The target was the esterase YdiI from Candidatus Venteria ishoeyi.

Target sequence: MSIWFQPVTVAQLNKDFDSAMIHHLGIQISQIQDNALIGTMPVDERTRQPFGLLHGGASMVLAETLGSLGSYLCVDSNRFYPAGQSIYGNHIKSIAEGIVTGTAKPVHLGGKSHLWQIEIRDNQEALICTAQLTTRILTQDNLKTQL

Starting binder sequence: HLDPSLPPEERVRAAIREAVRRARGMLPHQASTFMYSVLMDINEAIAGADDEDAKRIIRAAAEMYEELWDALDEPDDDEAALERFLRRLEELVR

Predicted complex (target, then binder):
């Protein structure tokens, strides 16, 4: 059974979410599995820090993007949306060029919060960064208040 | 597809019954957000109706949902909390 609230394709996700910071950093969704969301980010002028290596913050943007989008896809988005609550990451290996691939998998999909594990790897599958993202599942309204 | 000639109360009951049936086919993290959305949609749909029985039913359902919400993210029991909620809704709209 898929963790996703409804069927979705890579093409539709990239069409719907290729804007703002995601677009500016060149982040793209590359694969959707029943319990994972996979995306890529280039290592180039957009994502490098001043000494020519992938910026750790750019890796955290990729991790945040995949986990937050994962949470969005797991809920009824008619009235619910995820908000990032916290992200924690460890930067393991430097990389100066190429493309990195992030894989987001759920650790816990609760009613009010989700915990995601994101691993970011180079094209040789060496670990570049490992991160955990906590999202809160929010709504704009309170059903009881609306009565 | 609800019959628009039905009284608001009967439309609310039918909508809740169908929502419970669908929620039972979902994972708990899916079902809890789905049920909130349905109850909000029902409440909005009858906001202008002059039918106190319909409003009483949706208020009771909202109170039951609040109890579900308070019980979510107890590590062992989201599925049990959801099942209790769905059974109470079935009784409400029997």

All structures and outcomes below were computational predictions, and none was measured in an assay.

## Step 1: positions 40 and 58

In this model, tryptophan in place of the binder's Met40, with leucine in place of Ile58, appeared to improve binding. Trp40, in the second helix, met the same target residues as methionine: Arg79, Asp141, Leu143 and Gln146. Leu58, in the third helix, stayed against the target's Leu147. The broad indole ring may have filled its site better, although neither swap was isolated. Both were carried into the current lead.

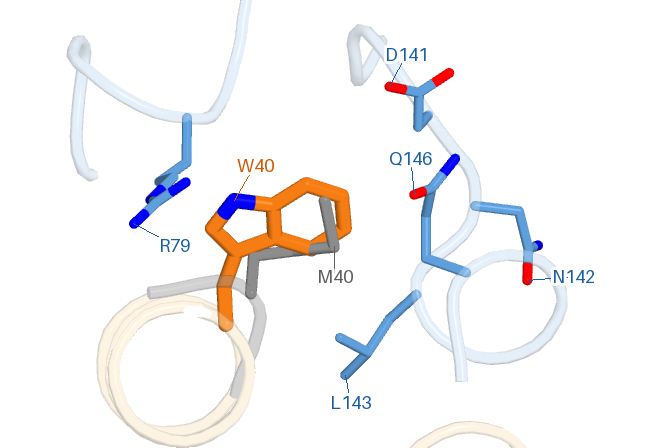
Tryptophan in place of Met40 near the target's Arg79, Asp141, Leu143 and Gln146, with the old side chain gray, the new one orange and target residues blue. Here and below, any dashes link polar atoms that lie close in one sampled model; some don't hold up in repeat predictions, and the text doesn't count them.

## Step 2: positions 59 and 72

Lysine in place of Arg59, with glutamate in place of Leu72, weakened predicted affinity. Arg59 had rested against the target's Leu147, which lysine only grazed. Leu72 had lain against the target's Gly110 and formed a backbone hydrogen bond with His108, whereas glutamate made no lasting contact. A charged group plausibly suited this glycine-containing loop less well than a nonpolar one. The current lead was kept.

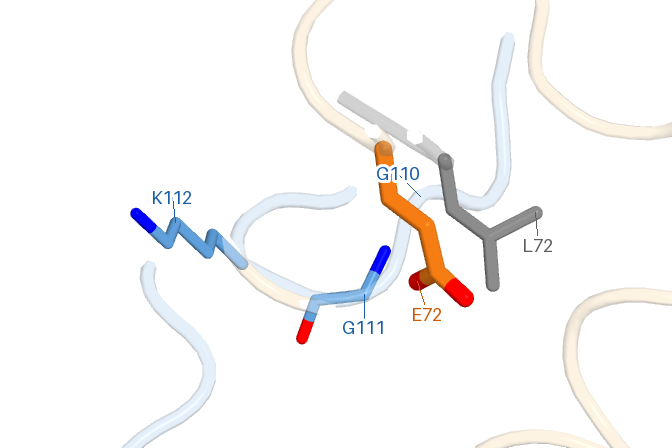
Glutamate in place of Leu72 near the target's Gly110, Gly111 and Lys112.

## Step 3: positions 37 and 40

With glutamate in place of Ser37 and phenylalanine in place of Trp40, the binder's modelled hold was much weaker. Ser37 had hydrogen-bonded to the target's Asp76, and glutamate brought a like charge beside that residue. Glu37 gained a salt bridge to the target's Arg79, but the binder's Glu44 lost its own. Phe40 retained tryptophan's partners with a smaller ring. Charge repulsion, reduced coverage or both could have been responsible, and neither swap was kept.

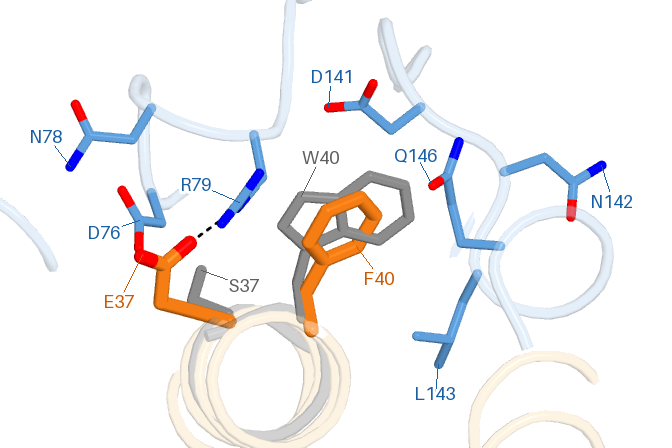
Glutamate in place of Ser37 and phenylalanine in place of Trp40 near the target's Asp76, Arg79, Asp141, Leu143 and Gln146.

## Step 4: positions 40 and 69

Tyrosine in place of Trp40, with alanine in place of Trp69, produced a large decline in predicted affinity from the current lead. The binder shifted, and Tyr40 left tryptophan's site for the target's Phe80 and Thr139. Trp69, in the third helix, had covered the target's Phe80, Gly111, Lys112 and Thr139 and hydrogen-bonded to the Gly111 backbone; alanine held none of these. Removing both indole rings together may have loosened the pose. The pair was discarded.

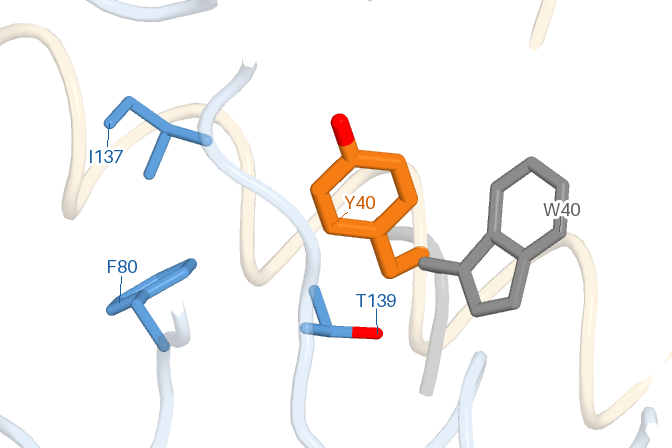
Tyrosine in place of Trp40 near the target's Phe80, Ile137 and Thr139, with the old binder overlaid on the new pose.

## Step 5: positions 37 and 72

According to the model, histidine in place of Ser37 and asparagine in place of Leu72 likely diminished binding greatly. No reliable placement of the binder emerged, so new contacts could not be read. Histidine may have crowded serine's site beside the target's Asp76, and polar asparagine may have replaced leucine poorly at the target's Gly110. The current lead stood.

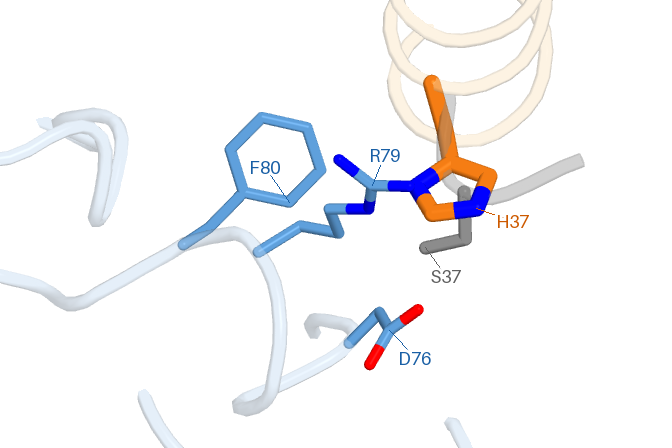
Histidine in place of Ser37 near the target's Asp76, Arg79 and Phe80.

## Step 6: positions 27 and 36

Glutamate in place of Leu27, with asparagine in place of Tyr36, appeared to leave the modelled binder far worse at binding. Leu27, in a loop, had nestled against the target's Met1 and Ile3, and glutamate held neither. Tyr36 had spanned the target's Arg79, Phe80, Thr139 and Leu143 and hydrogen-bonded to the Asp141 backbone; the shorter asparagine reached only Phe80. Lost nonpolar contact at both sites was a likely cause, and the swaps were dropped.

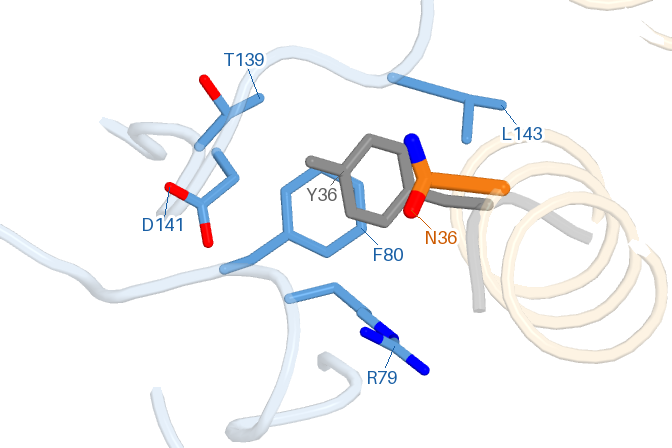
Asparagine in place of Tyr36 near the target's Arg79, Phe80, Thr139, Asp141 and Leu143.

## Step 7: positions 43 and 65

Leucine in place of Asn43, with tryptophan in place of Tyr65, improved predicted affinity. Asn43 had touched the target's Leu147, while Leu43 settled against Leu143 and Gln146 in the target's C-terminal helix. Tyr65 had only brushed the target's Phe80 and Leu143, whereas Trp65 rested against Phe80. The binder's Glu66 also gained a salt bridge to the target's Lys144. Better hydrophobic matching probably helped, though the credit could not be divided. This variant became the current lead.

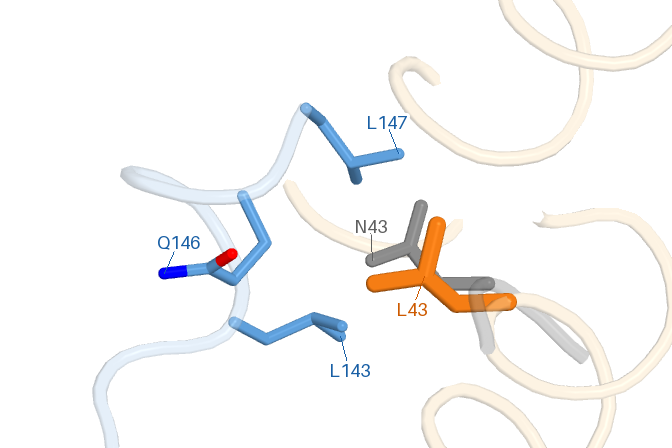
Leucine in place of Asn43 near the target's Leu143, Gln146 and Leu147.

## Step 8: positions 55 and 63

With arginine in place of Lys55 and aspartate in place of Glu63, the binder's computed hold was essentially unchanged. Neither original residue, both in the third helix, had engaged the target consistently. Arg55 grazed the target's Gln146 and Leu147, and Asp63 formed a salt bridge with its Lys144. That bridge may have added little because the binder's Glu66 already paired with the same lysine. Neither swap was adopted.

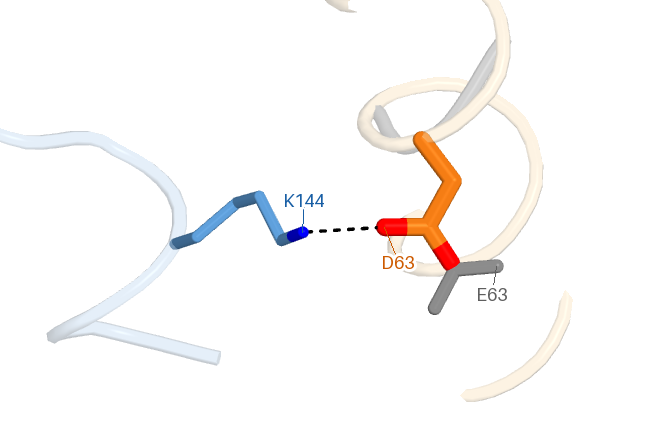
Aspartate in place of Glu63 near the target's Lys144.

## Step 9: positions 55 and 69

Arginine in place of Lys55, with alanine in place of Trp69, gave no clear departure from the current lead in predicted affinity. Position 55 stayed clear of the target. Ala69 still touched the target's Gly111 and Lys112 but lost Phe80, Thr139 and the backbone hydrogen bond. The binder's Trp65 now also met the target's Lys112, and Glu66 moved its salt bridge there from Lys144. Unlike in step 4, Trp40 and Trp65 were present and may have compensated. The current lead was retained.

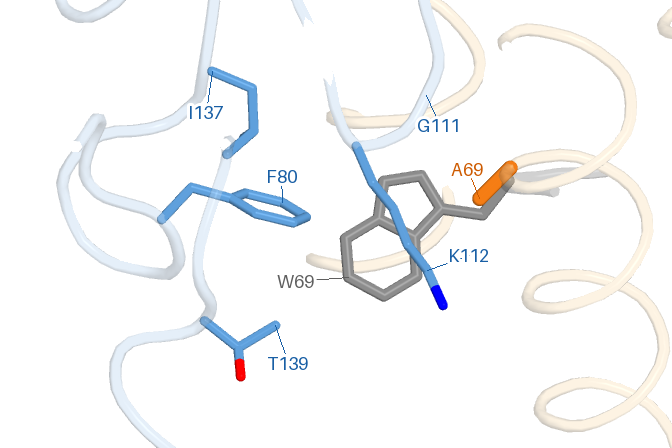
Alanine in place of Trp69 near the target's Phe80, Gly111, Lys112 and Thr139.

## Step 10: positions 27 and 39

The model indicated that glutamate in place of Leu27 and isoleucine in place of Leu39 likely diminished binding. As in step 6, Glu27 gave up the target's Met1 and Ile3, consistent with a nonpolar preference there. Ile39 kept leucine's contact with the target's Leu143, but the binder's Leu43 and Tyr36 each lost an interaction with that residue, so either swap could have contributed. Both were set aside.

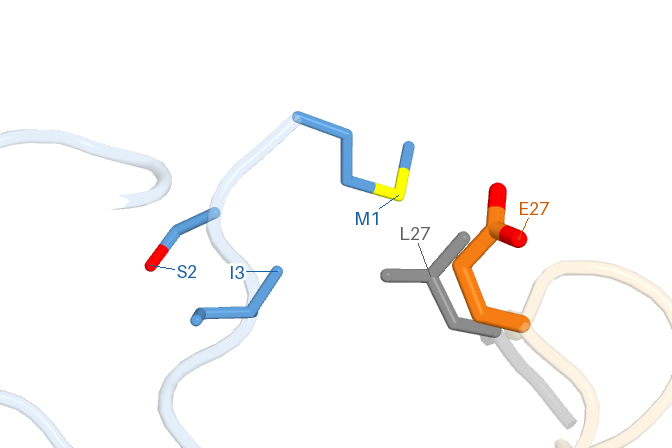
Glutamate in place of Leu27 near the target's Met1, Ser2 and Ile3.

## Step 11: positions 25 and 35

In this model, glutamate in place of Gly25, with isoleucine in place of Met35, appeared to make binding much worse. Position 25, in the first helix, only skimmed the target's Met1 before and after, and position 35 had no lasting contact in either form. These contacts did not explain the loss; a change in the binder's own conformation was one possibility. Neither swap was carried forward.

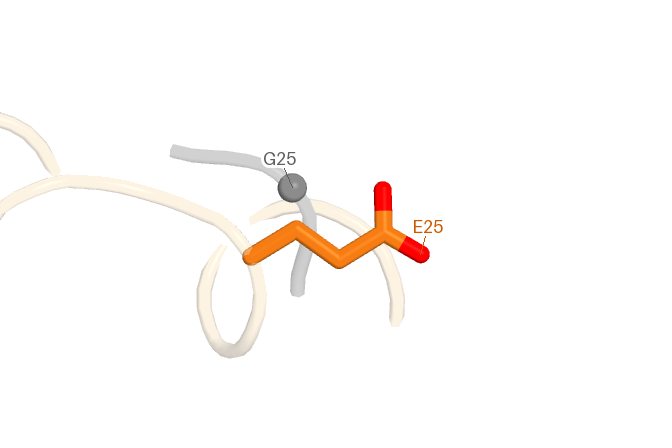
Glutamate in place of Gly25, with no target residue close enough to be drawn.

## Step 12: positions 25 and 63

Glutamate in place of Gly25, with aspartate in place of Glu63, sharply weakened predicted affinity. Glu25 again only skimmed the target's Met1, and Asp63 bridged to its Lys144. The binder's Tyr36 and Asp41 lost their contacts with the target's Arg79. Because Asp63 had been tolerated in step 8, Glu25 was the likelier cause, perhaps because the binder needed glycine's backbone freedom there. The current lead remained.

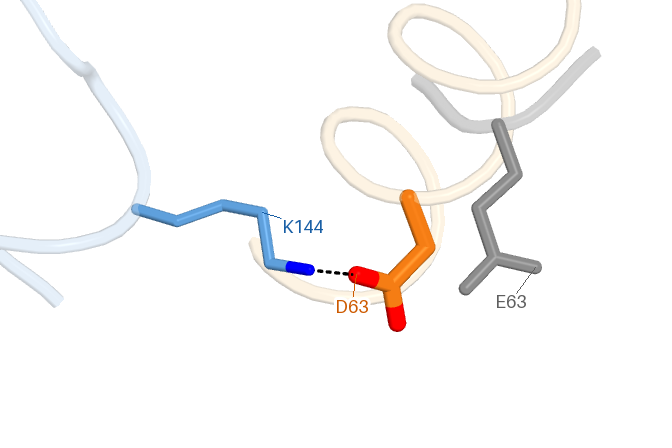
Aspartate in place of Glu63 beside the target's Lys144.

## Step 13: positions 56 and 63

In the variant with alanine in place of Arg56 and aspartate in place of Glu63, the modelled hold was about the same. Position 56, in the third helix, did not engage the target with either side chain. Asp63 again paired with the target's Lys144, to no evident benefit. The swaps were not kept.

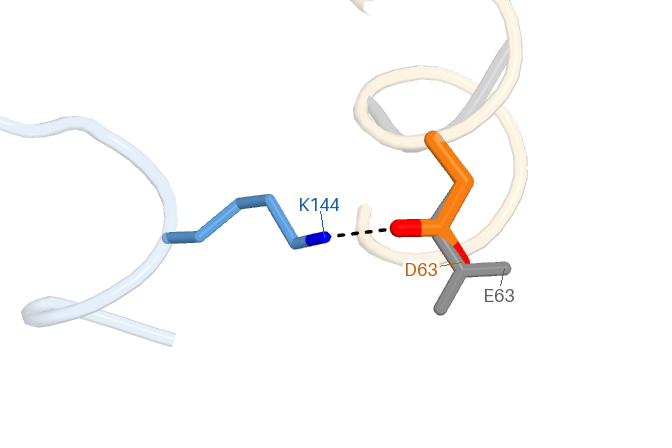
Aspartate in place of Glu63, shown with the target's Lys144.

## Step 14: positions 49 and 63

Glutamine in place of Ala49, with aspartate in place of Glu63, left predicted affinity level with the current lead. Position 49, in a loop, had no stable target contact before or after. The bridge from Asp63 to the target's Lys144 recurred and again appeared redundant. The current lead was unchanged.

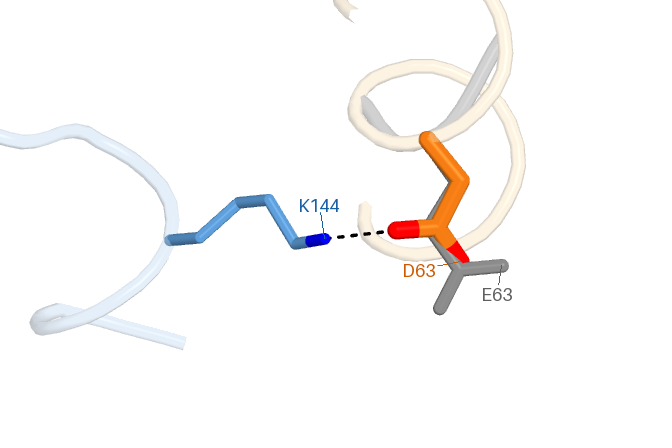
Aspartate in place of Glu63 next to the target's Lys144.

## Step 15: positions 37 and 69

By the model's account, glutamate in place of Ser37 and glutamine in place of Trp69 likely reduced binding. Glu37 again exchanged a hydrogen bond to the target's Asp76 for a like-charge approach. Gln69 preserved the contact and backbone hydrogen bond with the target's Gly111 but lost Phe80, Lys112 and Thr139. Since alanine had been tolerated at position 69 in this lead, repulsion at position 37 was the more plausible cause. Neither swap was retained.

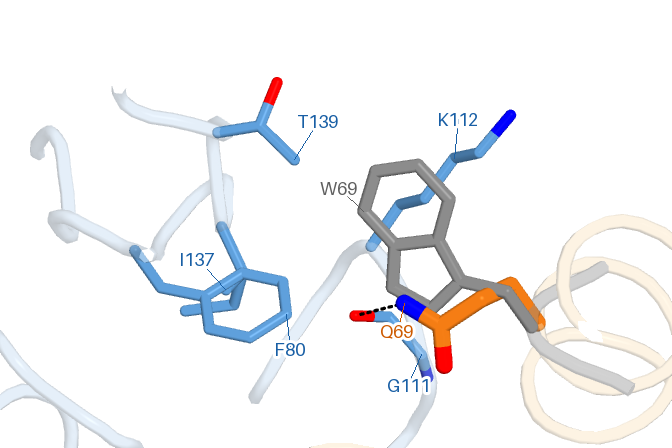
Glutamine in place of Trp69 near the target's Phe80, Gly111, Lys112 and Thr139.

## Final design and target preferences

The best design came from step 7 and carried Trp40, Leu43, Leu58 and Trp65. It was predicted to bind far better than the starting binder, with a confidently modelled interface.

Final binder sequence: HLDPSLPPEERVRAAIREAVRRARGMLPHQASTFMYSVLWDILEAIAGADDEDAKRILRAAAEMWEELWDALDEPDDDEAALERFLRRLEELVR

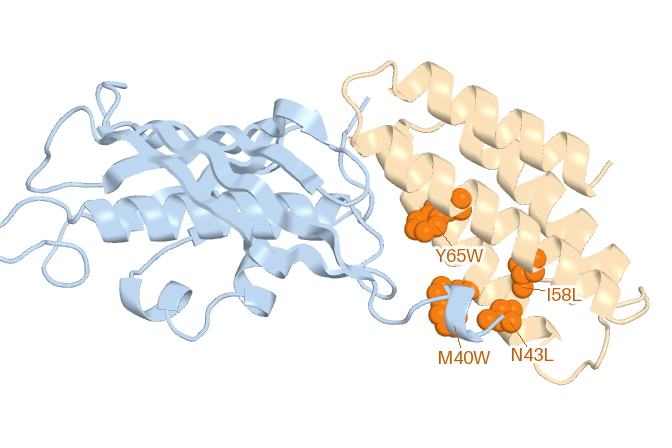
The final complex, with the target pale blue, the binder pale orange and side chains that differ from the start shown as orange spheres.

The predictions favored large aromatic and nonpolar side chains along the binder's second and third helices. Tyr36 and Trp40 covered the target surface around Arg79 and Leu143, Leu39, Leu43 and Leu58 lined the target's C-terminal end, and Trp65 met its Phe80. Trp69 made broad contact but appeared replaceable by alanine in the final background. At the edges, leucine was favored at position 27, against the target's Met1 and Ile3, and at position 72, against its Gly110.

Polar contacts in the favored design included the small Ser37 with the target's Asp76, Asp41 and Glu44 with its Arg79, and Glu66 with its Lys144. The binder's His29, Gln30 and Asp73, never varied, hydrogen-bonded to the target backbone. Another acid near the target's Lys144 brought no predicted gain.

Although every swap was tested in a pair, the predictions argued against acidic or bulky residues at binder position 37, smaller side chains at 36 and 40, polar or charged residues at 27 and 72, and glutamate in place of Gly25.